Biochemist: The target is a VirK family protein from Enterobacteriaceae, and the stretch modelled here may be only one domain of it. The binder is a 74-residue minibinder.
Target sequence: MQHEKTIKYEEIKSALMAGHNVSFTFELDFCQHHHPEVNNIIVTGRQRIESYMIYRNIDSMECIAFSTQHLTITSNGTPVIEISKYVIKNTDAKNITLKNYFLAPHDYSALKDPLFFEGNLGESFIFILHNSSTYNTEK
Starting binder sequence: KIYLSAYPEGGFKLIYDNNDDDDEPVTDEQKAFLLQLLEQAYQKAMAAAGGDEERRARLERLYQAAVAVILAAR

Modelled complex:
Amino acid sequence: MQHEKTIKYEEIKSALMAGHNVSFTFELDFCQHHHPEVNNIIVTGRQRIESYMIYRNIDSMECIAFSTQHLTITSNGTPVIEISKYVIKNTDAKNITLKNYFLAPHDYSALKDPLFFEGNLGESFIFILHNSSTYNTEK
Amino acid sequence: KIYLSAYPEGGFKLIYDNNDDDDEPVTDEQKAFLLQLLEQAYQKAMAAAGGDEERRARLERLYQAAVAVILAAR
Repeated sequence: MQHEKTIKYEEIKSALMAGHNVSFTFELDFCQHHHPEVNNIIVTGRQRIESYMIYRNIDSMECIAFSTQHLTITSNGTPVIEISKYVIKNTDAKNITLKNYFLAPHDYSALKDPLFFEGNLGESFIFILHNSSTYNTEK
Repeated sequence: KIYLSAYPEGGFKLIYDNNDDDDEPVTDEQKAFLLQLLEQAYQKAMAAAGGDEERRARLERLYQAAVAVILAAR
């Protein structure tokens, strides 16, 4: 019955700055997206933050940015490089965004317009302060 | 066009974008291939979820939705 609590901005920031392993699960089928022309988007996955940046945006709001990359297969068998850029804002709502790029493997040219999603920590994006930080502190 | 990813730590991404003008129709053979990959990703994700009942229920629902999308694709 033990559930992971909702991890908030300051907890994510502190864990990253301490060098701890931070991962997240994400489910984007219920996220607000700005692409009505795309028929269906179903995403459920888990990834780890490899590198990050903390900065202040144009509204002087503190943000954490990080990205991931992976290969994707299309229905016709063509490989695609996906780059996913995430921004976590220090706010209570609509506090995480994802911009997903689709690039050709040979020259990184754009294969389609990027997709943009907005969501909330603890709903569509659930962060885990990795078990290894708890696991490793005893030794 | 259908974009299908499987995440090594468990999970999948399926995007159906029928707005690409250079798309060929998705054949029954391609659908069968995509369904096989999706099921493999689903089984990995279910194993990784372990006893997490909420994640398992969500994975099953999203898997069935993804199957429906692949089957309905043109």
What does the site look like?

Structural biologist: It is mostly strands. Target Ile41 to Arg48 form one, with His70 to Ser75 nearby. Greasy residues (Ile41, Ile42, Phe102, Leu115) sit among charged ones: Glu27, Asp29 and Glu82 are acidic, Arg46, Arg48 and Lys112 basic. The binder has two strands followed by two helices. Its first strand makes backbone hydrogen bonds to target Ile73 and Ser75, its second to Ile42, Thr44 and Arg46, and its helices cover the neighbouring surface. Both the structures and the verdicts we discuss are computed; nobody has measured binding here. A candidate replaces the baseline only if it is predicted to be better.

Biochemist: Take Asp17Gln with Leu34Ala. Asp17, on the second strand, forms a salt bridge with target Lys112 and touches Val38. Leu34, on the first helix, rests against target Ser75. What happens?

Structural biologist: Predicted affinity falls, so the baseline stays. The model gives no trustworthy placement for either new residue. Glutamine lacks the charge that pairs with Lys112, and alanine offers less surface to Ser75; either loss could contribute, and the pair can't be separated.

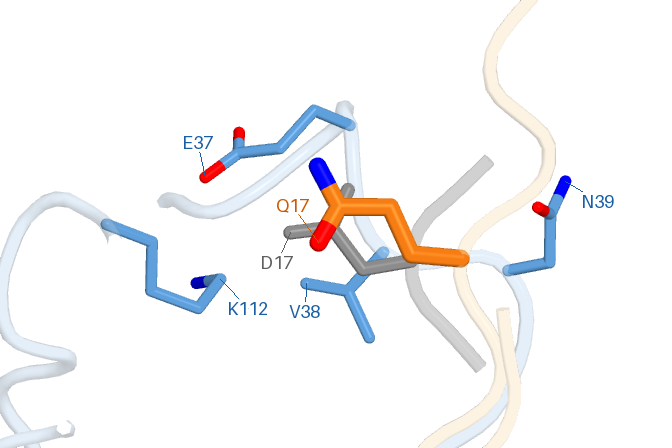
Close-up of Asp17Gln, with the old side chain in gray, the new one in orange and target residues Glu37, Val38, Asn39 and Lys112 in blue. In every panel, a dashed line is a polar contact in that particular model; only those that persist from model to model count as bonds in the text.

Biochemist: Next is Tyr7Gln, on the first strand. The tyrosine lies against target Gly45, Gln47 and His70. Can a polar, non-aromatic side chain stand in?

Structural biologist: This is a much poorer predicted binder, and the modelled interface is too uncertain to read new contacts from. Glutamine is polar and has no ring, so it probably can't replace the broad surface tyrosine lays over those three residues.

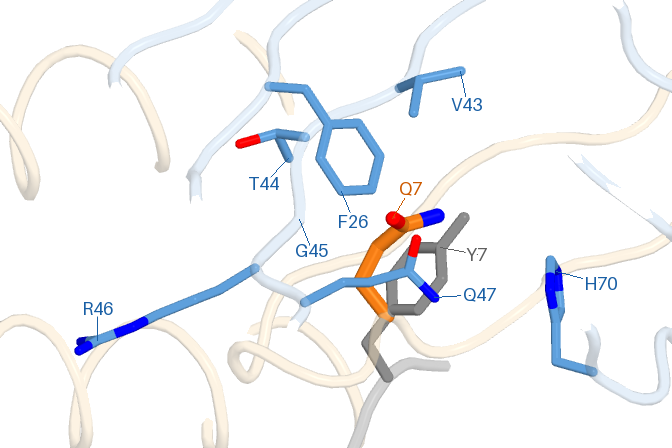
Close-up of Tyr7Gln, the variant laid onto the earlier design's pose, with target residues including Gly45, Gln47 and His70.

Biochemist: Tyr16Phe removes just a hydroxyl. Tyr16, on the second strand, shares backbone hydrogen bonds with target Asn39 and Asn40, and its side chain touches Asn39.

Structural biologist: Predicted affinity hardly moves, and the baseline is kept. Phe16 retains both backbone hydrogen bonds, though the side-chain contact with Asn39 is no longer seen. Nearby, binder Asn18 gains a backbone hydrogen bond with target Glu37. The hydroxyl seems dispensable, presumably because the backbone does most of the work here.

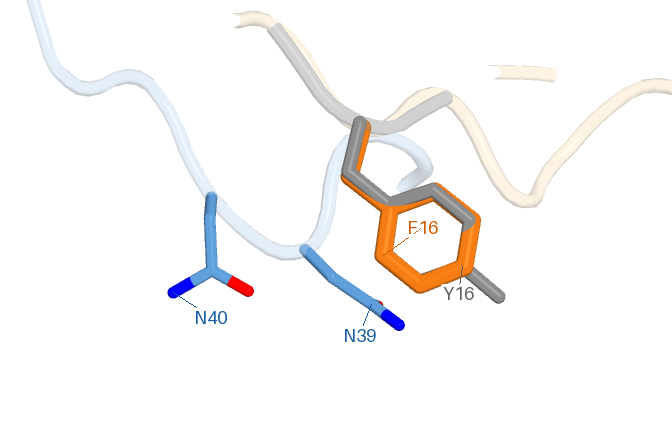
Close-up of Tyr16Phe, with target residues Asn39 and Asn40.

Biochemist: Now Lys1Arg together with Lys13Pro. Lys1 sits against target Thr74. Lys13, on the second strand, makes a salt bridge with Glu82, a hydrogen bond to Asn100 and contact with Val43.

Structural biologist: Predicted affinity drops sharply, and neither new residue can be placed with confidence. Proline has no charge for Glu82 and generally disrupts strands, so it is a natural suspect, but this candidate can't clear Lys1Arg.

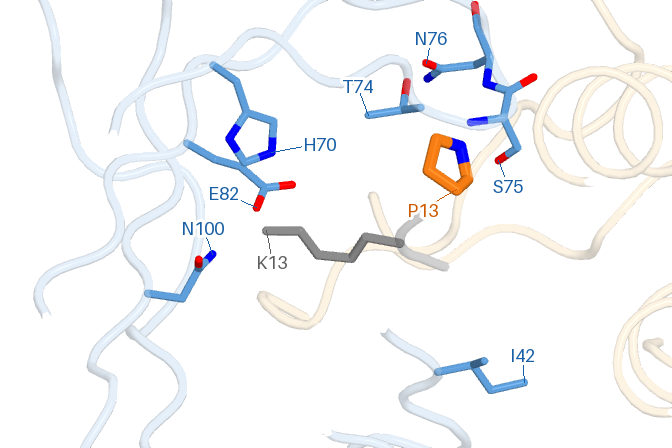
Close-up of Lys13Pro, the variant laid onto the earlier design's pose, with target residues including Glu82 and Asn100.

Biochemist: Leu34Ile swaps one greasy side chain for another of the same size. The leucine touches target Ser75 from the first helix.

Structural biologist: It is a better predicted binder, and Ile34 joins the baseline. The isoleucine still meets Ser75. Elsewhere, binder Ser5 gains a hydrogen bond to target Glu82 and Phe33 reaches Gly77, while Val26 and Gln30 lose their contacts with Ser75. With gains and losses so mixed, the contacts don't really explain the improvement.

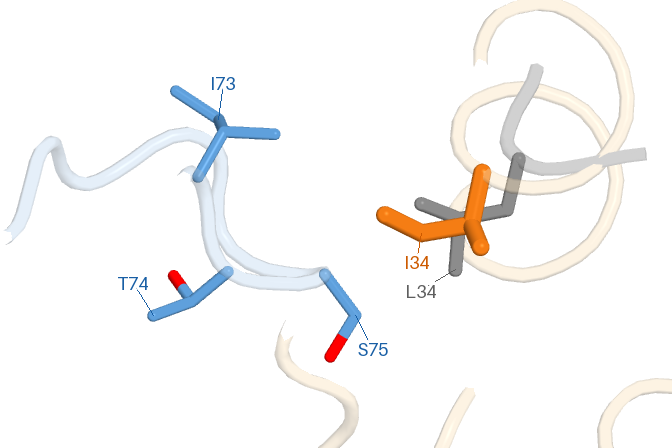
Close-up of Leu34Ile, with target residues Ile73, Thr74 and Ser75.

Biochemist: Ile2Thr is on the first strand. Ile2 is held to target Ser75 by backbone hydrogen bonds, and its side chain also rests there. Does threonine do the same job?

Structural biologist: No, predicted affinity falls a long way, and the model loses a reliable pose. Threonine is smaller and more polar, so the likely cost is greasy bulk at this position.

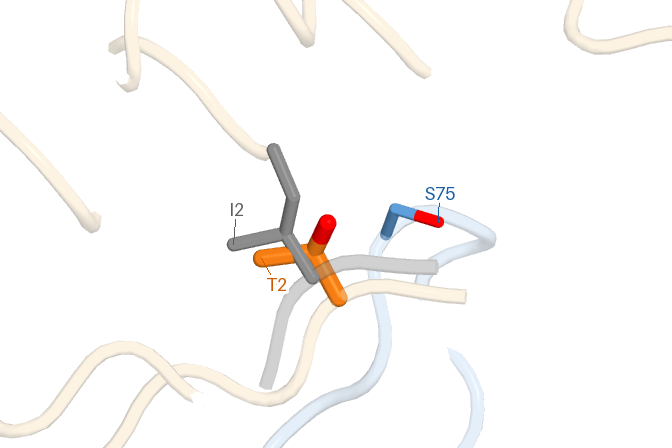
Close-up of Ile2Thr, with target residue Ser75.

Biochemist: Asp21Trp changes a loop residue with no steady contact to the target. Does a large aromatic find something to hold?

Structural biologist: Not according to the model. The candidate is a far poorer predicted binder, and the tryptophan has no dependable position. Since Asp21 had no target contact to lose, the contacts leave this result unexplained.

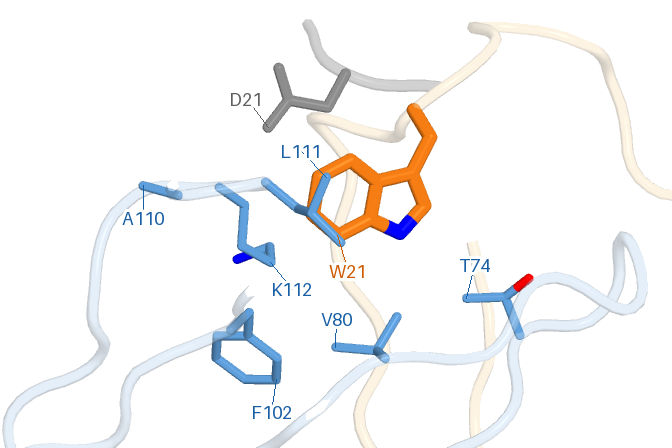
Close-up of Asp21Trp, the variant laid onto the earlier design's pose, with target residues including Phe102 and Lys112.

Biochemist: Back to position 13, with Lys13Tyr alone. The lysine still has its salt bridge with target Glu82, its hydrogen bond to Asn100 and its contact with Val43.

Structural biologist: Predicted affinity falls, though less drastically than with the proline pair. Tyr13 lies against Val43, Glu82 and Phe102, and binder Ile15 picks up Leu115. More surface is touched, yet the result is worse, perhaps because tyrosine has no positive charge to offer Glu82.

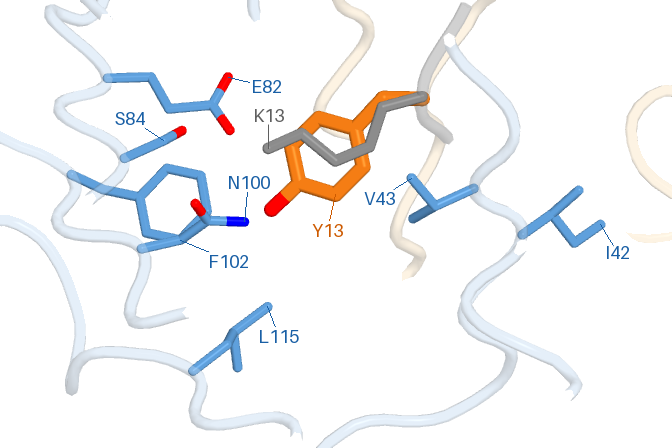
Close-up of Lys13Tyr, with target residues including Val43, Glu82, Asn100 and Phe102.

Biochemist: Ala65Arg is on the second helix. The alanine only just reaches target Ile42.

Structural biologist: This one is a better predicted binder and becomes the baseline. Arg65 forms a salt bridge with target Asp29. Farther off, binder Tyr3 now touches Val80, and the Glu9 side chain hydrogen-bonds to Ser23. A plausible reason is reach: a long side chain can engage target surface that alanine can't.

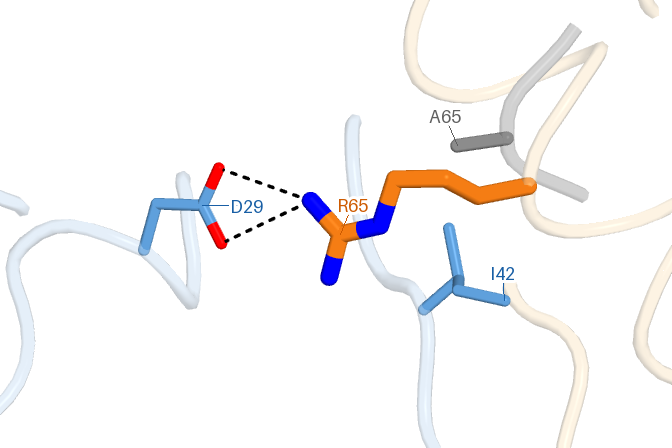
Close-up of Ala65Arg, with target residues Asp29 and Ile42.

Biochemist: Phe12Leu, on the second strand, keeps the side chain greasy but drops the ring. Phe12 has a backbone hydrogen bond with target Thr44 and covers it with its side chain.

Structural biologist: The predicted loss is large. Leu12 keeps the backbone hydrogen bond, but its side chain no longer covers Thr44. Arg65 gains contact with target Ile42, while Glu9 loses its hydrogen bond to Ser23. The smaller, ring-free side chain probably can't fill the phenylalanine's place.

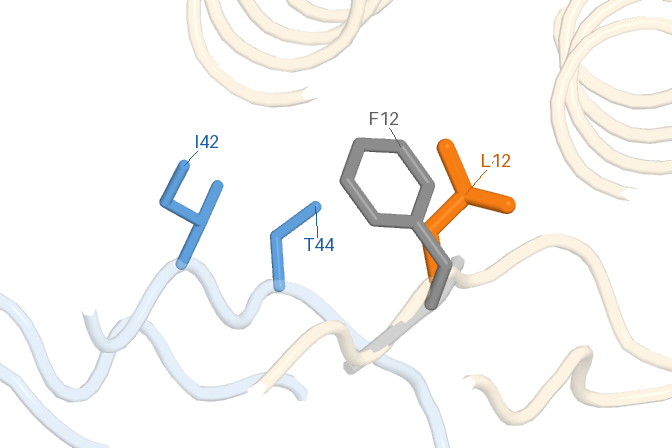
Close-up of Phe12Leu, with target residues Ile42 and Thr44.

Biochemist: What about Arg61Asn? Arg61 is on the second helix and makes no steady contact with the target.

Structural biologist: Predicted affinity falls even so, and the baseline is unchanged. Asn61 has no steady target contact either. The one listed difference is that binder Val69 no longer touches target Ile42, which is thin evidence for a cause.

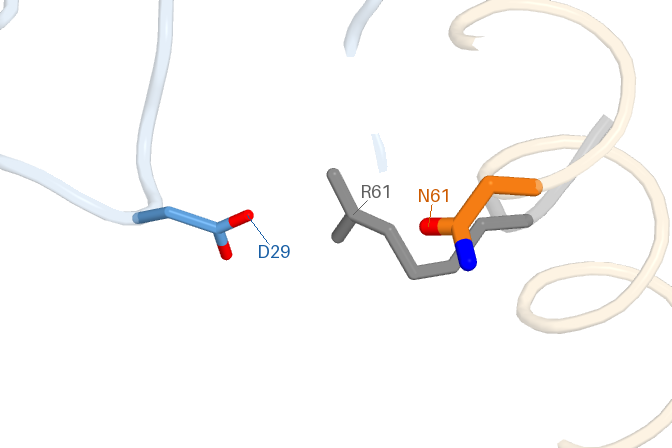
Close-up of Arg61Asn, with target residue Asp29.

Biochemist: Gly10Ala comes with Asp52Glu. Gly10 shares a backbone hydrogen bond with target Arg46 on the second strand, while Asp52, in a loop, is only marginally near His3.

Structural biologist: The pair makes a poorer predicted binder. Ala10 loses the hydrogen bond with Arg46, and Glu52 comes only marginally near that arginine. Glu9 also loses Ser23, despite new contacts from Arg58 to the backbone of Val43 and from Leu59 to Thr44. Alanine's extra bulk may disturb the strand pairing, but the two mutations aren't tested apart.

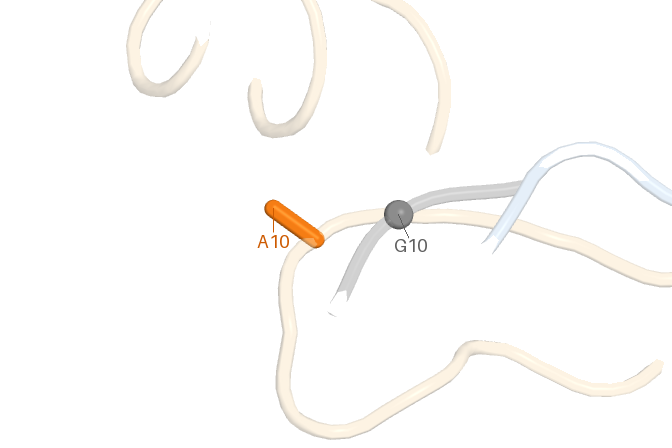
Close-up of Gly10Ala, where no target residue is close enough to be drawn.

Biochemist: Position 2 again, now Ile2Ala. The isoleucine's backbone hydrogen bonds and side-chain contact all involve target Ser75.

Structural biologist: Predicted affinity falls steeply, and the pose becomes unreliable. Alanine is non-polar, so polarity can't be the whole story at this position; lost bulk is the likelier reason here.

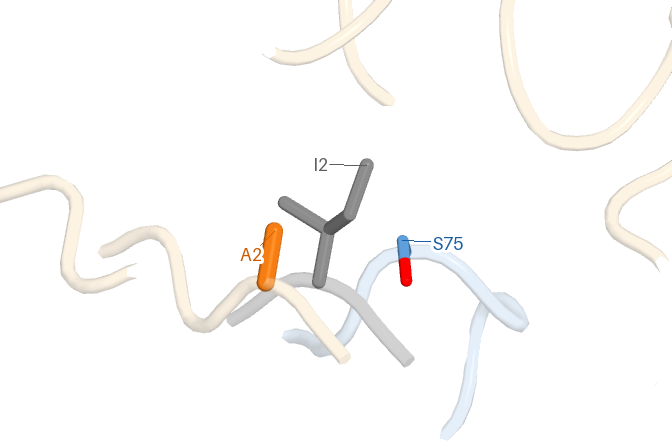
Close-up of Ile2Ala, with target residue Ser75.

Biochemist: Leu14Val and Ile15Phe arrive together on the second strand. Leu14 has a backbone hydrogen bond with target Ile42, and Ile15 sits against Ile41 and Phe102.

Structural biologist: The double mutant is a better predicted binder, so both changes enter the baseline. Val14 keeps its hydrogen bond. Phe15 touches Ile41, Phe102 and also Leu115. Arg65 and Ala66 now reach Ile42, and Tyr16 adds a backbone hydrogen bond to Asn40, while Lys13 loses Asn100. A larger aromatic side chain suits that greasy patch, though the gain can't be assigned to Phe15 alone.

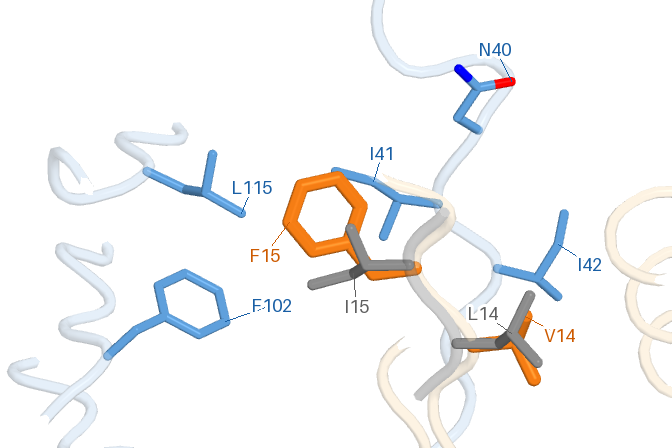
Close-up of Leu14Val and Ile15Phe, with target residues Asn40, Ile41, Ile42, Phe102 and Leu115.

Biochemist: Phe15Tyr then adds a hydroxyl to the ring that touches Ile41, Phe102 and Leu115.

Structural biologist: It comes out level with the baseline, which stays. Tyr15 keeps all three contacts and adds a hydrogen bond to target Lys112, and Arg55 gains one to the backbone of Thr44. The extra bonds bring no predicted advantage; perhaps burying a polar hydroxyl costs about as much as it returns.

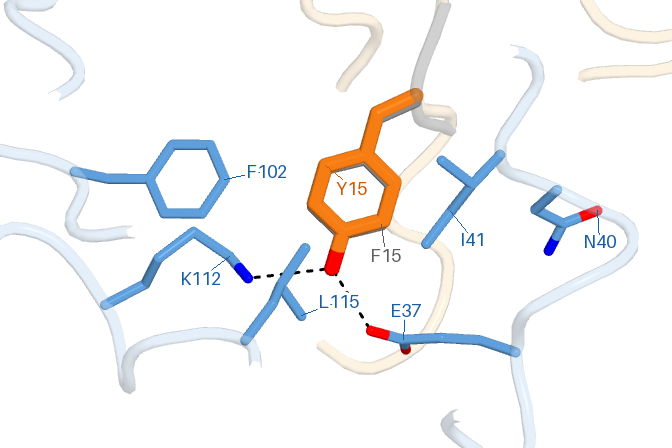
Close-up of Phe15Tyr, with target residues including Ile41, Phe102, Lys112 and Leu115.

Biochemist: Ile2Glu puts a negative charge where the isoleucine meets target Ser75.

Structural biologist: Predicted affinity plunges, and the model can't settle the new residue. Glutamate has length but is charged, which suggests that size without greasiness isn't enough here.

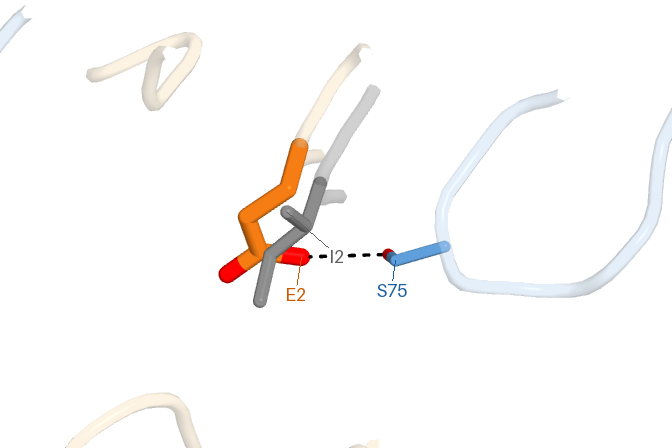
Close-up of Ile2Glu, with target residue Ser75.

Biochemist: Arg65Glu reverses the charge on the second helix. Arg65 has its salt bridge with target Asp29 and also lies along Ile42.

Structural biologist: There is next to no change in predicted affinity, and Arg65 stays in the baseline. Glu65 gives up the salt bridge but still touches Ile42. That weakens any claim that the charge pair is essential; contact from a longer side chain may matter more.

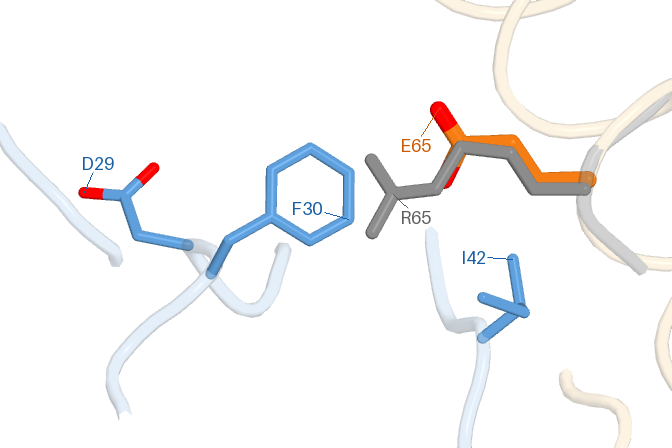
Close-up of Arg65Glu, with target residues Asp29, Phe30 and Ile42.

Biochemist: Asp21Gln is paired with Ile34Glu. Asp21 has no steady target contact, and Ile34 rests against Ser75.

Structural biologist: The pair is a far poorer predicted binder. Gln21 still touches nothing steadily. Glu34 stays against Ser75 and even hydrogen-bonds to its backbone, and Lys13 regains Asn100. But Glu9 loses its hydrogen bonds to Ser23 and Arg46, and Tyr16 loses its backbone pairing with Asn40. A charge may be poorly tolerated at position 34, but Asp21Gln hasn't been ruled out.

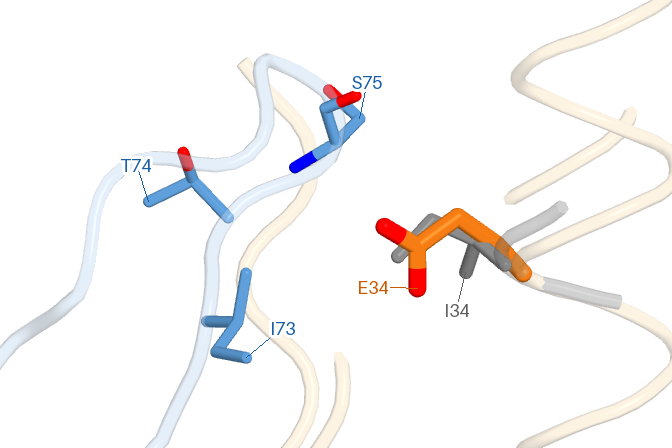
Close-up of Ile34Glu, with target residues Ile73, Thr74 and Ser75.

Biochemist: Consider Glu9Arg with Arg58Asn. Glu9, on the second strand, hydrogen-bonds to target Ser23 and pairs with Arg46 through both backbone and side chain. Arg58, on the second helix, forms a salt bridge with Glu27.

Structural biologist: Predicted affinity falls, and the baseline holds. Arg9 rests against target Arg46 and Arg48, close to the like charge of Arg48. Asn58 comes only marginally near Glu27 and Thr44, and Ser5 loses Glu82. Both swaps give up charges that suit their neighbours, a likely reason for the fall, but their shares are unknown.

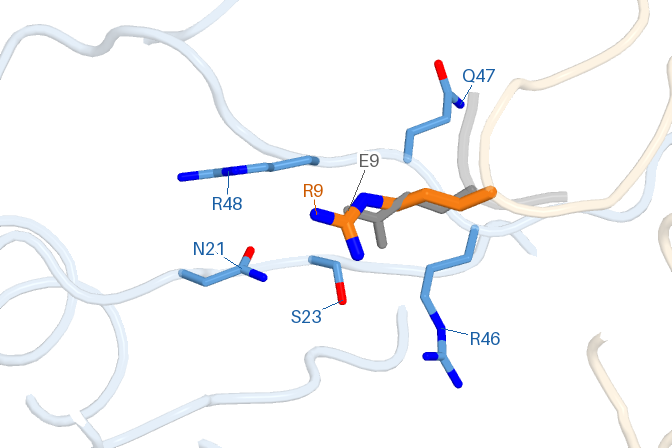
Close-up of Glu9Arg, with target residues Asn21, Ser23, Arg46, Gln47 and Arg48.

Biochemist: So which design finishes on top?

Structural biologist: The one carrying Leu34Ile, Ala65Arg, Leu14Val and Ile15Phe. It is predicted to be a far better binder than the starting design.
Final binder sequence: KIYLSAYPEGGFKVFYDNNDDDDEPVTDEQKAFILQLLEQAYQKAMAAAGGDEERRARLERLYQRAVAVILAAR

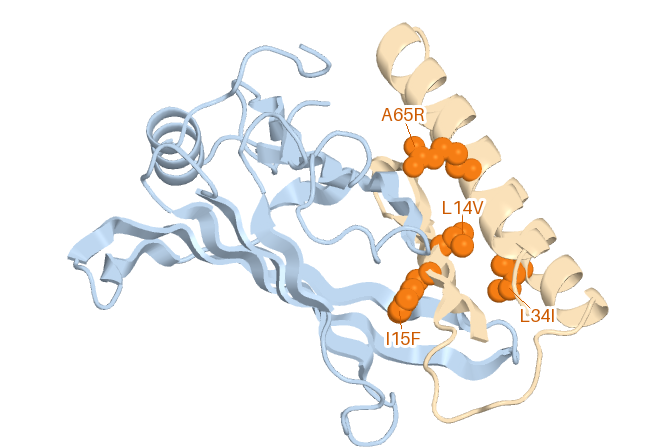
The whole final complex, target in pale blue and binder in pale orange, with the side chains that differ from the start as orange spheres.

Biochemist: What does this target want from a binder?

Structural biologist: The predictions favor two well-paired strands with the right side chains between them and the target. Position 2 wants a bulky, greasy residue: threonine, alanine and glutamate all fail badly in the model. Positions 7 and 12 favor their aromatics, since Gln7 and Leu12 each cost a lot. Position 15 does well with phenylalanine or tyrosine against Ile41, Phe102 and Leu115, although phenylalanine's advantage over isoleucine was seen only alongside Leu14Val. Position 16 accepts tyrosine or phenylalanine.

Biochemist: And the charges and helices?

Structural biologist: Lysine is favored at 13, facing Glu82; tyrosine there is worse. Asp17 opposite Lys112, Glu9 near Arg46 and Arg58 beside Glu27 look worth keeping, as does Gly10, but each was changed only with a partner, so those lessons are tentative. On the helices, position 34 prefers isoleucine to leucine, and alanine or glutamate did poorly there in paired changes. Position 65 favors a long side chain, with arginine and glutamate about equal.

Biochemist: What should a designer avoid?

Structural biologist: The predictions speak against polar or shrunken side chains at the greasy strand positions, and against assuming that an extra hydrogen bond must help. They also warn against treating residues without target contacts as free to change: Asp21Trp and Arg61Asn both lower predicted affinity, for reasons the contacts don't show.